Mutating a nanobody against the aspartate carbamoyltransferase regulatory chain

An arginine flanked by a serine and a lysine occupies one loop of this binding site, alongside strands bearing valines and more lysines. The target is the regulatory chain of aspartate carbamoyltransferase from Spirochaetales, and the binder is a 125-residue nanobody.

Target sequence: MKEIYKVYRIENGTVIDHLPAGTALKVIEIIGKNSDDFIAIGMNLDSRKIGKKDLIKYENKFLARDETDKLALLAPGASINIVKDGMVVEKRKISIPAILKNIIACKNPNCICNLEKVETEFYLTNEEKKQYRCKYCEREYEISDDFLF

Starting nanobody: EVQLVESGGGLVEAGGSLRLSCVASGLTSDDSSMAWFRQVPGQEREFVSHIFWDGDDTYYADSVKGRFTISRDNAKNAMYLQMNELKPDDTAVYYCAAVDDDDDAYFEADYYMFWGQGTQVTVSS

Modelled complex:
Amino acid sequence: MKEIYKVYRIENGTVIDHLPAGTALKVIEIIGKNSDDFIAIGMNLDSRKIGKKDLIKYENKFLARDETDKLALLAPGASINIVKDGMVVEKRKISIPAILKNIIACKNPNCICNLEKVETEFYLTNEEKKQYRCKYCEREYEISDDFLF
Amino acid sequence: EVQLVESGGGLVEAGGSLRLSCVASGLTSDDSSMAWFRQVPGQEREFVSHIFWDGDDTYYADSVKGRFTISRDNAKNAMYLQMNELKPDDTAVYYCAAVDDDDDAYFEADYYMFWGQGTQVTVSS
């Protein structure tokens, strides 16, 4: 018999669903430390699609574009549900952005981004590897969490 | 555009049966889920039952287990709720809900994107 579980039901805000199990706390660390709003977390929940999942519910918070771009790098394939008056009004599957503006740092110390404080811009070159090319120095990187601003 | 239309509500005496139907249009993904919720005025919507696309896994609130049976006919794009041994406490507006995701943990209303208009079920003593 499968268990029915409950995670706090929000009235207005954002549900991040389909996070790989074990990733919710990292996502909160990167995205949402500035909020006084209530956060509910479900960890290690059953998922037919991915086996086990985490989820995050933010009461009274809607993610900005830079936050959704960071989420896409941390947990591609996650979904974002926008909730208003207790019901989902918008649902998006998160995909890796083709262009990242001022989301990640360039690791080349000689790049103009590091020498002159020009905002970074990167272009996707390999989706499966999360590989991006810097607009300015043209180096390619497989992006990991330590690139994120 | 996804639309859900419920039917089959009405007045029934305690111990009786009703069968609710929900016909969905525009919901064509084989990774969709459907559910029944109910609501008494002044209260939040309460989960009743959930069914996955393939129809093999079903979930029920404890208050309805053994009395209600959810089923799905994907050829007709329809979901049904057979309600037996009805009690006055089952009186509510029953809503069909759907989402384009076929995953566990969809027992709260804040996971569902599409909703029907509701159908009234009244169980008299």

All structures and outcomes here come from computer prediction, with nothing measured in an assay. Residues are numbered sequentially along each chain, without an antibody numbering scheme.

The loop arginine is target R48. In the starting model, the binder's CDR2 meets it and the target's N-terminus, while CDR3 reaches from R48 across to target R9, K57 and the strand running from M87 to K91. Each mutant is made from, and compared with, the working design, meaning the best so far.

What does M113L do to the binder's affinity for the target?

Prediction: It lowers it. Binder M113, in CDR3, packs against target V88 and E90. Leucine is also hydrophobic but is branched and less flexible, which may suit this setting less well. The mutant has no reliable pose against which to check that idea.

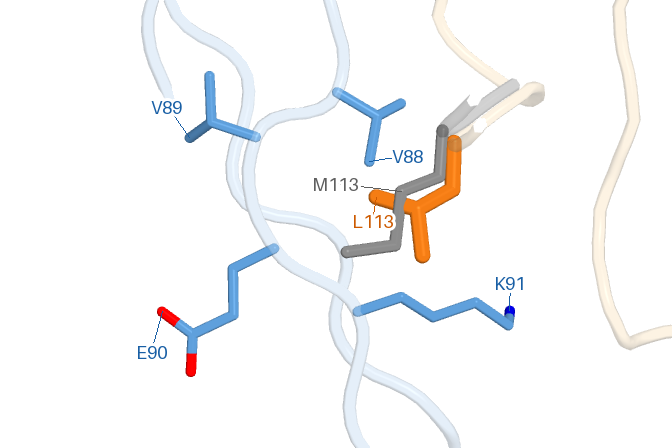
M113L near target V88, V89, E90 and K91, with the old side chain gray, the new one orange and target residues blue. The close-ups each come from a single predicted structure, whose polar contacts are dashed; the discussion ignores those that don't recur across predictions.

What is the net effect on binding of D110A?

Prediction: A net loss. In CDR3, binder D110 forms a salt bridge with target K57, hydrogen-bonds to the I10 backbone and rests against R9 and V83. Alanine can make neither polar bond, a likely reason for the loss, although its placement is uncertain.

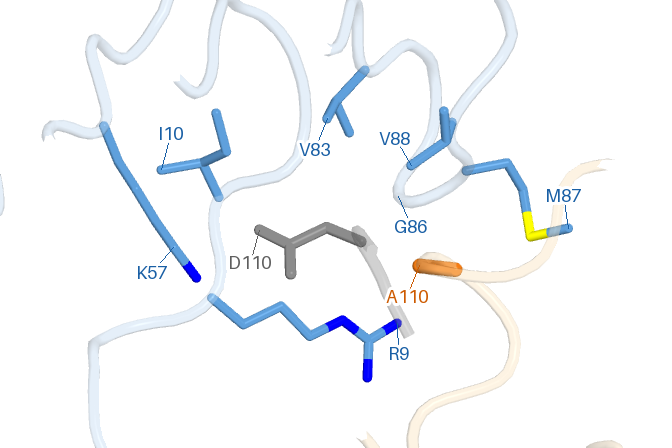
D110A among target R9, I10, K57 and V83.

If only mutants that improve binding are worth making, does E108D + M113L qualify?

Prediction: It does not; binding goes down. Binder E108, in CDR3, lies against target K6 and R9 and hydrogen-bonds to the V7 backbone. Aspartate keeps the charge with less reach. However, no dependable pose emerges, and M113L is unfavorable alone, so E108D cannot be judged separately.

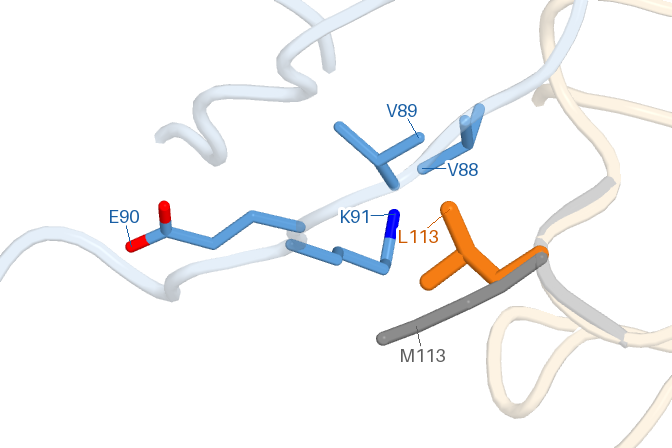
M113L near target V88 and E90, with the mutant laid onto the earlier design's pose.

Does Y59E bind at least as well as the working design?

Prediction: No, it falls short. The CDR2 ring of binder Y59 packs against target K2 and I4. Glutamate could in principle pair with the lysine, but it offers isoleucine little nonpolar surface. Lost packing is a plausible cause, though the model cannot place the mutant with confidence.

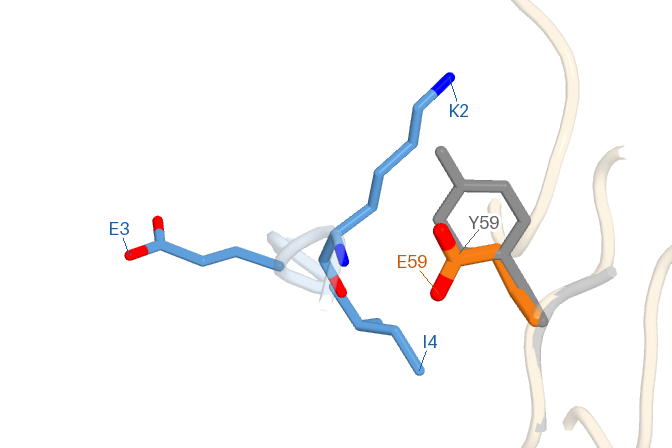
Y59E near target K2, E3 and I4, with the mutant laid onto the earlier design's pose.

Does D101P strengthen or weaken the complex?

Prediction: It weakens it. Binder D101 forms salt bridges from CDR3 to target K49 and K91. Proline removes the charge and constrains the backbone, and with the pose unresolved, either could be responsible. The starting sequence remains the working design.

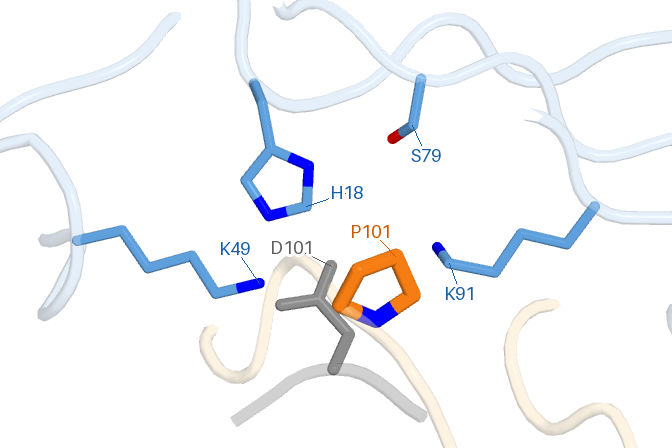
D101P near target H18, K49 and K91, with the mutant laid onto the earlier design's pose.

How does F52S + E108D + A109L + D110Q affect affinity?

Prediction: It raises it greatly, and this mutant becomes the working design. Binder D108 now forms the salt bridge with target K57 that D110 used to supply. Q110 keeps the contacts with target R9, V83 and the I10 backbone, and hydrogen-bonds to K57 and the G86 backbone. Binder L109 packs against R9, which alanine only grazed.

In CDR2, S52 gives up the phenylalanine's packing on target R48. Binder D54 and D57 lose their salt bridges to that arginine, while binder H50 gains a hydrogen bond to it. The rearranged network around K57 is an appealing explanation, but the gain belongs to the mutations as a group.

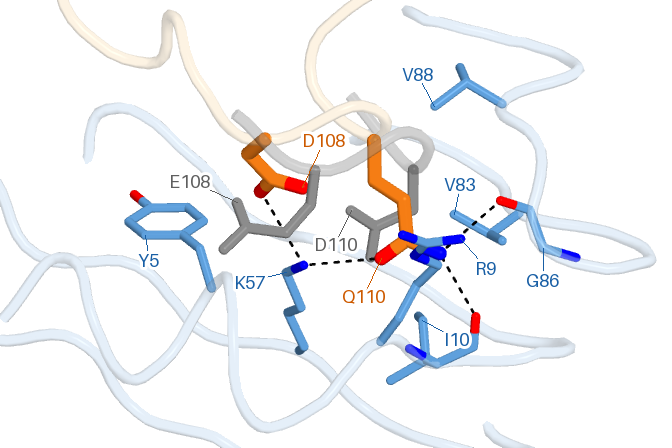
D110Q and E108D near target R9, I10, K57 and G86.

What is the net effect of D57S + M113L?

Prediction: A net gain in binding, and both mutations are carried forward. Binder S57 in CDR2 rests against target R48 as the aspartate did, and L113 covers target V88, V89 and E90 as the methionine did, so the contacts do not explain the gain. M113L is unfavorable in the starting design, which suggests that either its effect depends on its surroundings or D57S outweighs it.

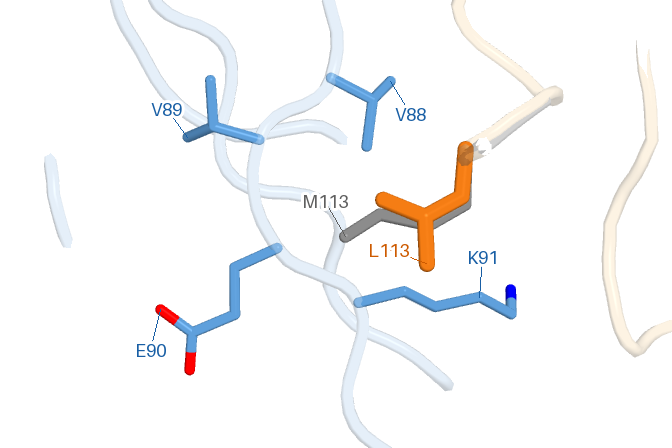
M113L beside target V88, V89, E90 and K91.

Does Y111Q + Y112H qualify as an improvement?

Prediction: It does not; binding drops sharply. These CDR3 tyrosines make only glancing contact, Y111 with target D17 and N81, and Y112 with target V88. That hardly accounts for so large a loss, and the mutant has no trustworthy pose. The smaller polar replacements may support the loop's shape less well.

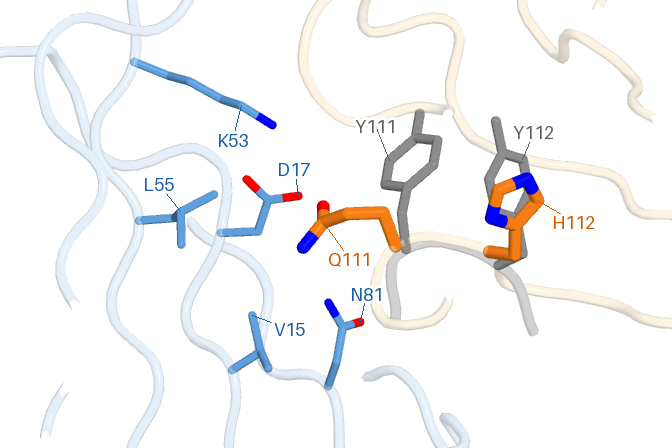
Y111Q and Y112H, with target V15, D17, L55 and N81.

Is Y111L at least a match for the working design?

Prediction: Yes, and it surpasses it, becoming the new working design. Binder L111 packs against target D17, which the tyrosine only brushed. With target V15 and L55 nearby, a compact hydrophobic side chain may fit better than a long ring. Elsewhere, binder D54 regains its salt bridge to target R48, while the hydrogen bond from binder H50 is among the contacts lost.

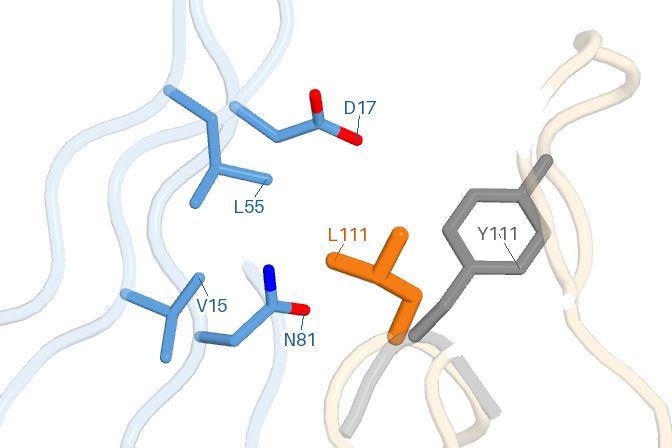
Y111L near target V15, D17, L55 and N81.

Is the complex stronger or weaker with Q110K?

Prediction: Much weaker. Binder Q110 lies against target R9 and hydrogen-bonds to K57 and the backbones of I10 and G86. Lysine cannot accept hydrogen bonds through its side chain, and it brings a positive charge near two others. Repulsion is a reasonable inference, though no convincing pose is available to confirm it.

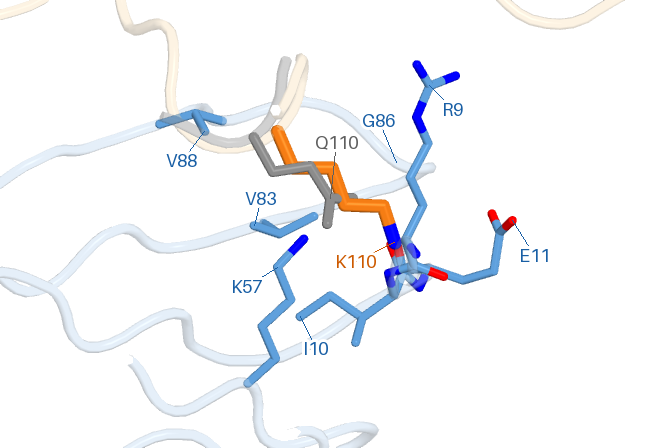
Q110K near target R9, I10, K57 and G86, with the mutant laid onto the earlier design's pose.

What does D31Y + D102T + F107Y + Y112L do to affinity?

Prediction: It lowers it greatly. Binder F107 packs against target I4, Y5 and V7, whereas Y107 lies at L45 and hydrogen-bonds to D46. Binder Y31 in CDR1 now meets target R48 and K49, T102 meets target H18 and K91, and L112 still just skims V88. The framework loses its bonds from E44 and R45 to target R9. The binder appears to shift, and its new contacts seem a poor exchange, but no single mutation can be blamed.

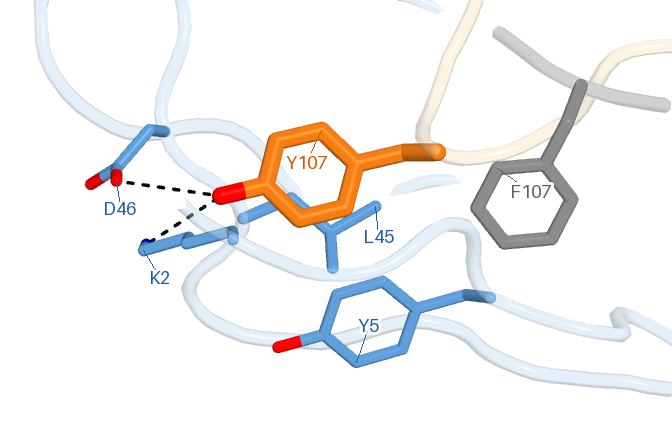
F107Y near target Y5, L45 and D46, with the old binder laid onto the new pose.

What is the net effect on binding of L109A?

Prediction: Essentially none, and the working design keeps L109. Alanine loses the leucine's packing against target R9, and binder R45 trades its backbone hydrogen bond with R9 for contact with target M87. The leucine's contact therefore looks dispensable here.

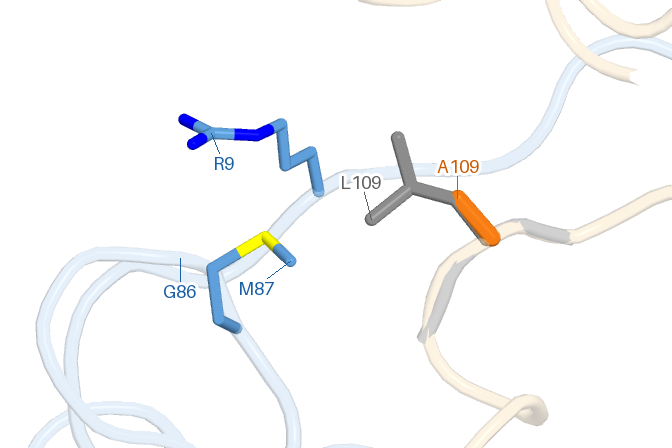
L109A near target R9, G86 and M87.

Does D108T earn a place among the mutants that improve binding?

Prediction: No; binding falls steeply. Binder D108 packs against target V7 and forms a salt bridge with K57. Threonine is similar in size but neutral and branched near the backbone. The missing charge is the likely problem, though the mutant's pose is uncertain.

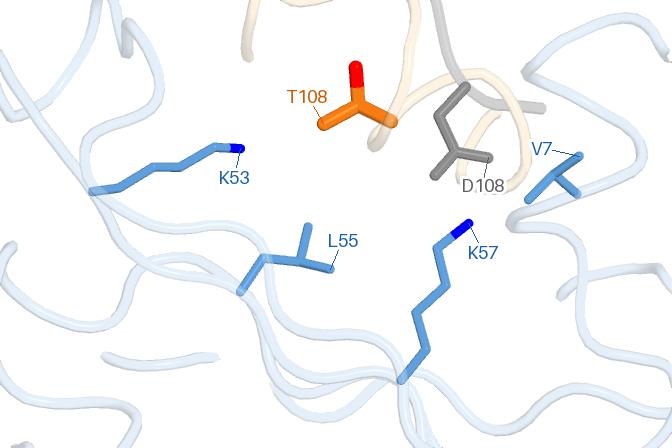
D108T near target V7, K53, L55 and K57.

Does D101S + Y106D + L109A + L111Y bind at least as well as the working design?

Prediction: No, it falls far short. Binder S101 lacks the aspartate's salt bridges to target K49 and K91 and its hydrogen bond to H18. Binder D106 gains a salt bridge with target K53, but replaces the tyrosine's hydrogen bond to D17 with a close approach of like charges. Y111 lies against target H18 instead of D17, and A109 only grazes R9. Since L109A is neutral alone, suspicion falls on the others, without singling one out.

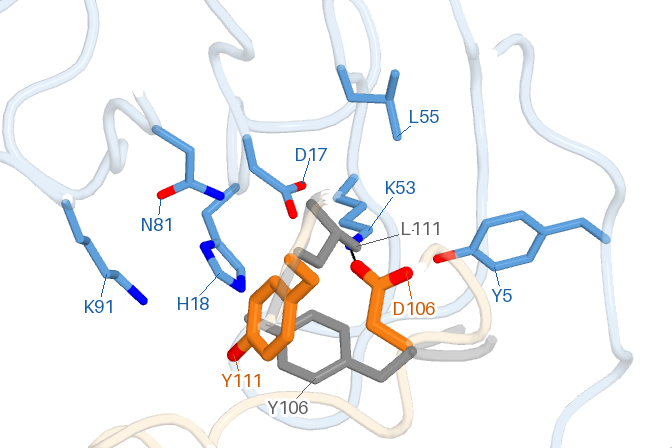
L111Y and Y106D near target D17, H18, K53 and L55.

Does Y59N + D102L + L111I + L113I strengthen or weaken the complex?

Prediction: It weakens it greatly. Binder N59 loses the ring's packing against target K2 and I4, and framework F47 also leaves I4. I111 only brushes target D17, and I113 sits at K91 instead of along V88 to E90. L102 loses the aspartate's faint contact with target R48 and K49. Loosened packing across several patches probably adds up.

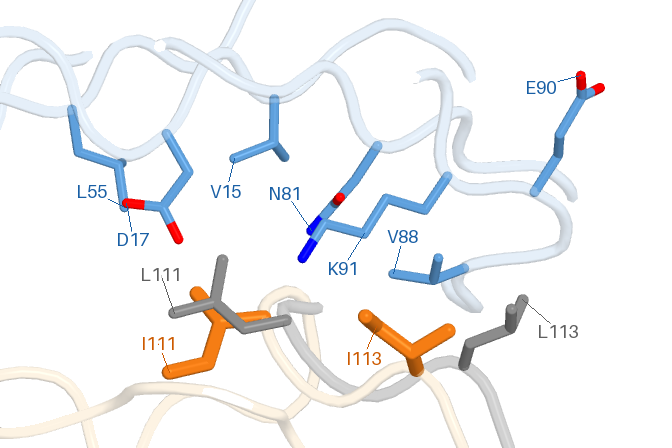
L113I and L111I near target D17, L55, V88, E90 and K91.

What happens to affinity with S52E + D54A?

Prediction: Nothing meaningful; it holds steady, and the working design stays. Binder A54 loses the salt bridge to target R48, but E52 forms one, as does binder D56. This flexible arginine seems able to take its acidic partner from several CDR2 positions.

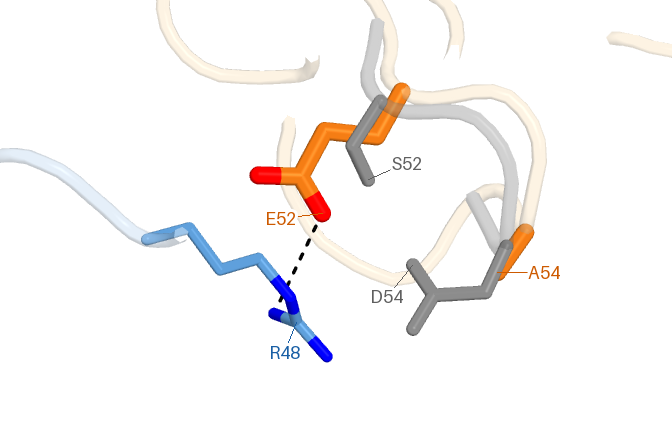
S52E and D54A beside target R48.

What is the net effect of D104E + A105V + Y106L + L109F?

Prediction: A net loss in binding. In CDR3, D104 packs against target R48 and hydrogen-bonds to its backbone, while the longer E104 makes only fleeting contacts around D17 and K53. Binder L106 cannot make the tyrosine's hydrogen bond to target D17. Position 105 has no lasting target contact either way. F109 adds packing on target M87, apparently too little to offset the lost polar bonds.

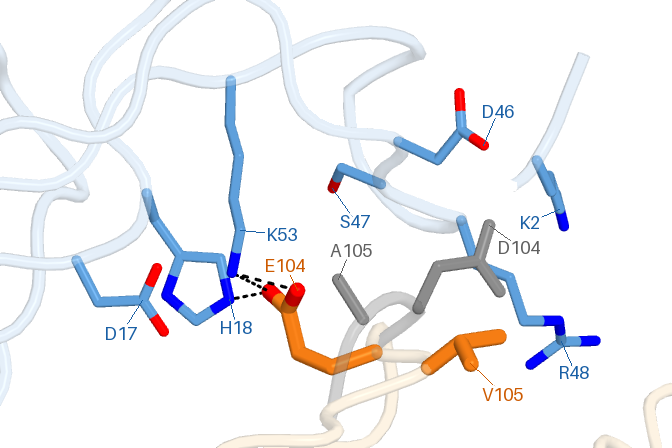
D104E and A105V near target D17, H18, R48 and K53.

Does D108L qualify as an improvement?

Prediction: It does not; binding drops greatly. Binder L108 keeps the packing on target V7 and adds L55, but cannot form the salt bridge with K57. The framework's bonds to target R9 also disappear. Together with D108T, this suggests that the charge matters more here than extra hydrophobic contact.

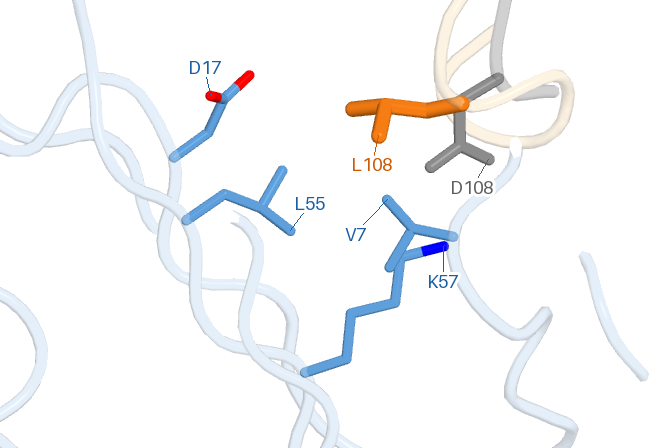
D108L near target V7, D17, L55 and K57.

The best design overall carries F52S + D57S + E108D + A109L + D110Q + Y111L + M113L. It is predicted to bind far better than the start, with a confidently modelled interface.

Final nanobody: EVQLVESGGGLVEAGGSLRLSCVASGLTSDDSSMAWFRQVPGQEREFVSHISWDGDSTYYADSVKGRFTISRDNAKNAMYLQMNELKPDDTAVYYCAAVDDDDDAYFDLQLYLFWGQGTQVTVSS

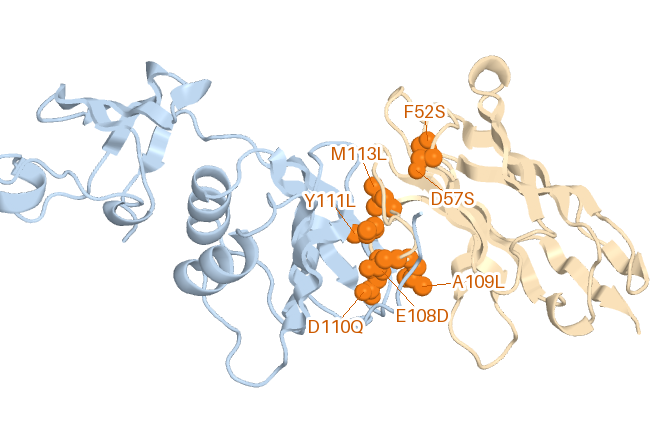
The final complex, with the target pale blue, the binder pale orange and the side chains that differ from the start as orange spheres.

The predictions favor a binder that answers this target's positive charges with acids and hydrogen-bond acceptors. The clearest case is target K57, met by aspartate at binder 108 and glutamine at 110, which also bonds to the target backbone. They also favor keeping binder D101 near target K49 and K91, and an acid in CDR2 for R48, though its exact position looks flexible.

Around these charges, the models prefer leucine to tyrosine at binder 111 and favor retaining Y59 against target I4. With less direct evidence, they support F107 against target I4, Y5 and V7, Y106 bonded to D17, and D104 at the R48 backbone. Binder 109 tolerates leucine or alanine, and the value of leucine at 113 remains tied to its background.

The changes they disfavor are threonine or leucine in place of D108, lysine or alanine at 110, proline at 101, glutamate at 59, and the polar pair of glutamine at 111 and histidine at 112.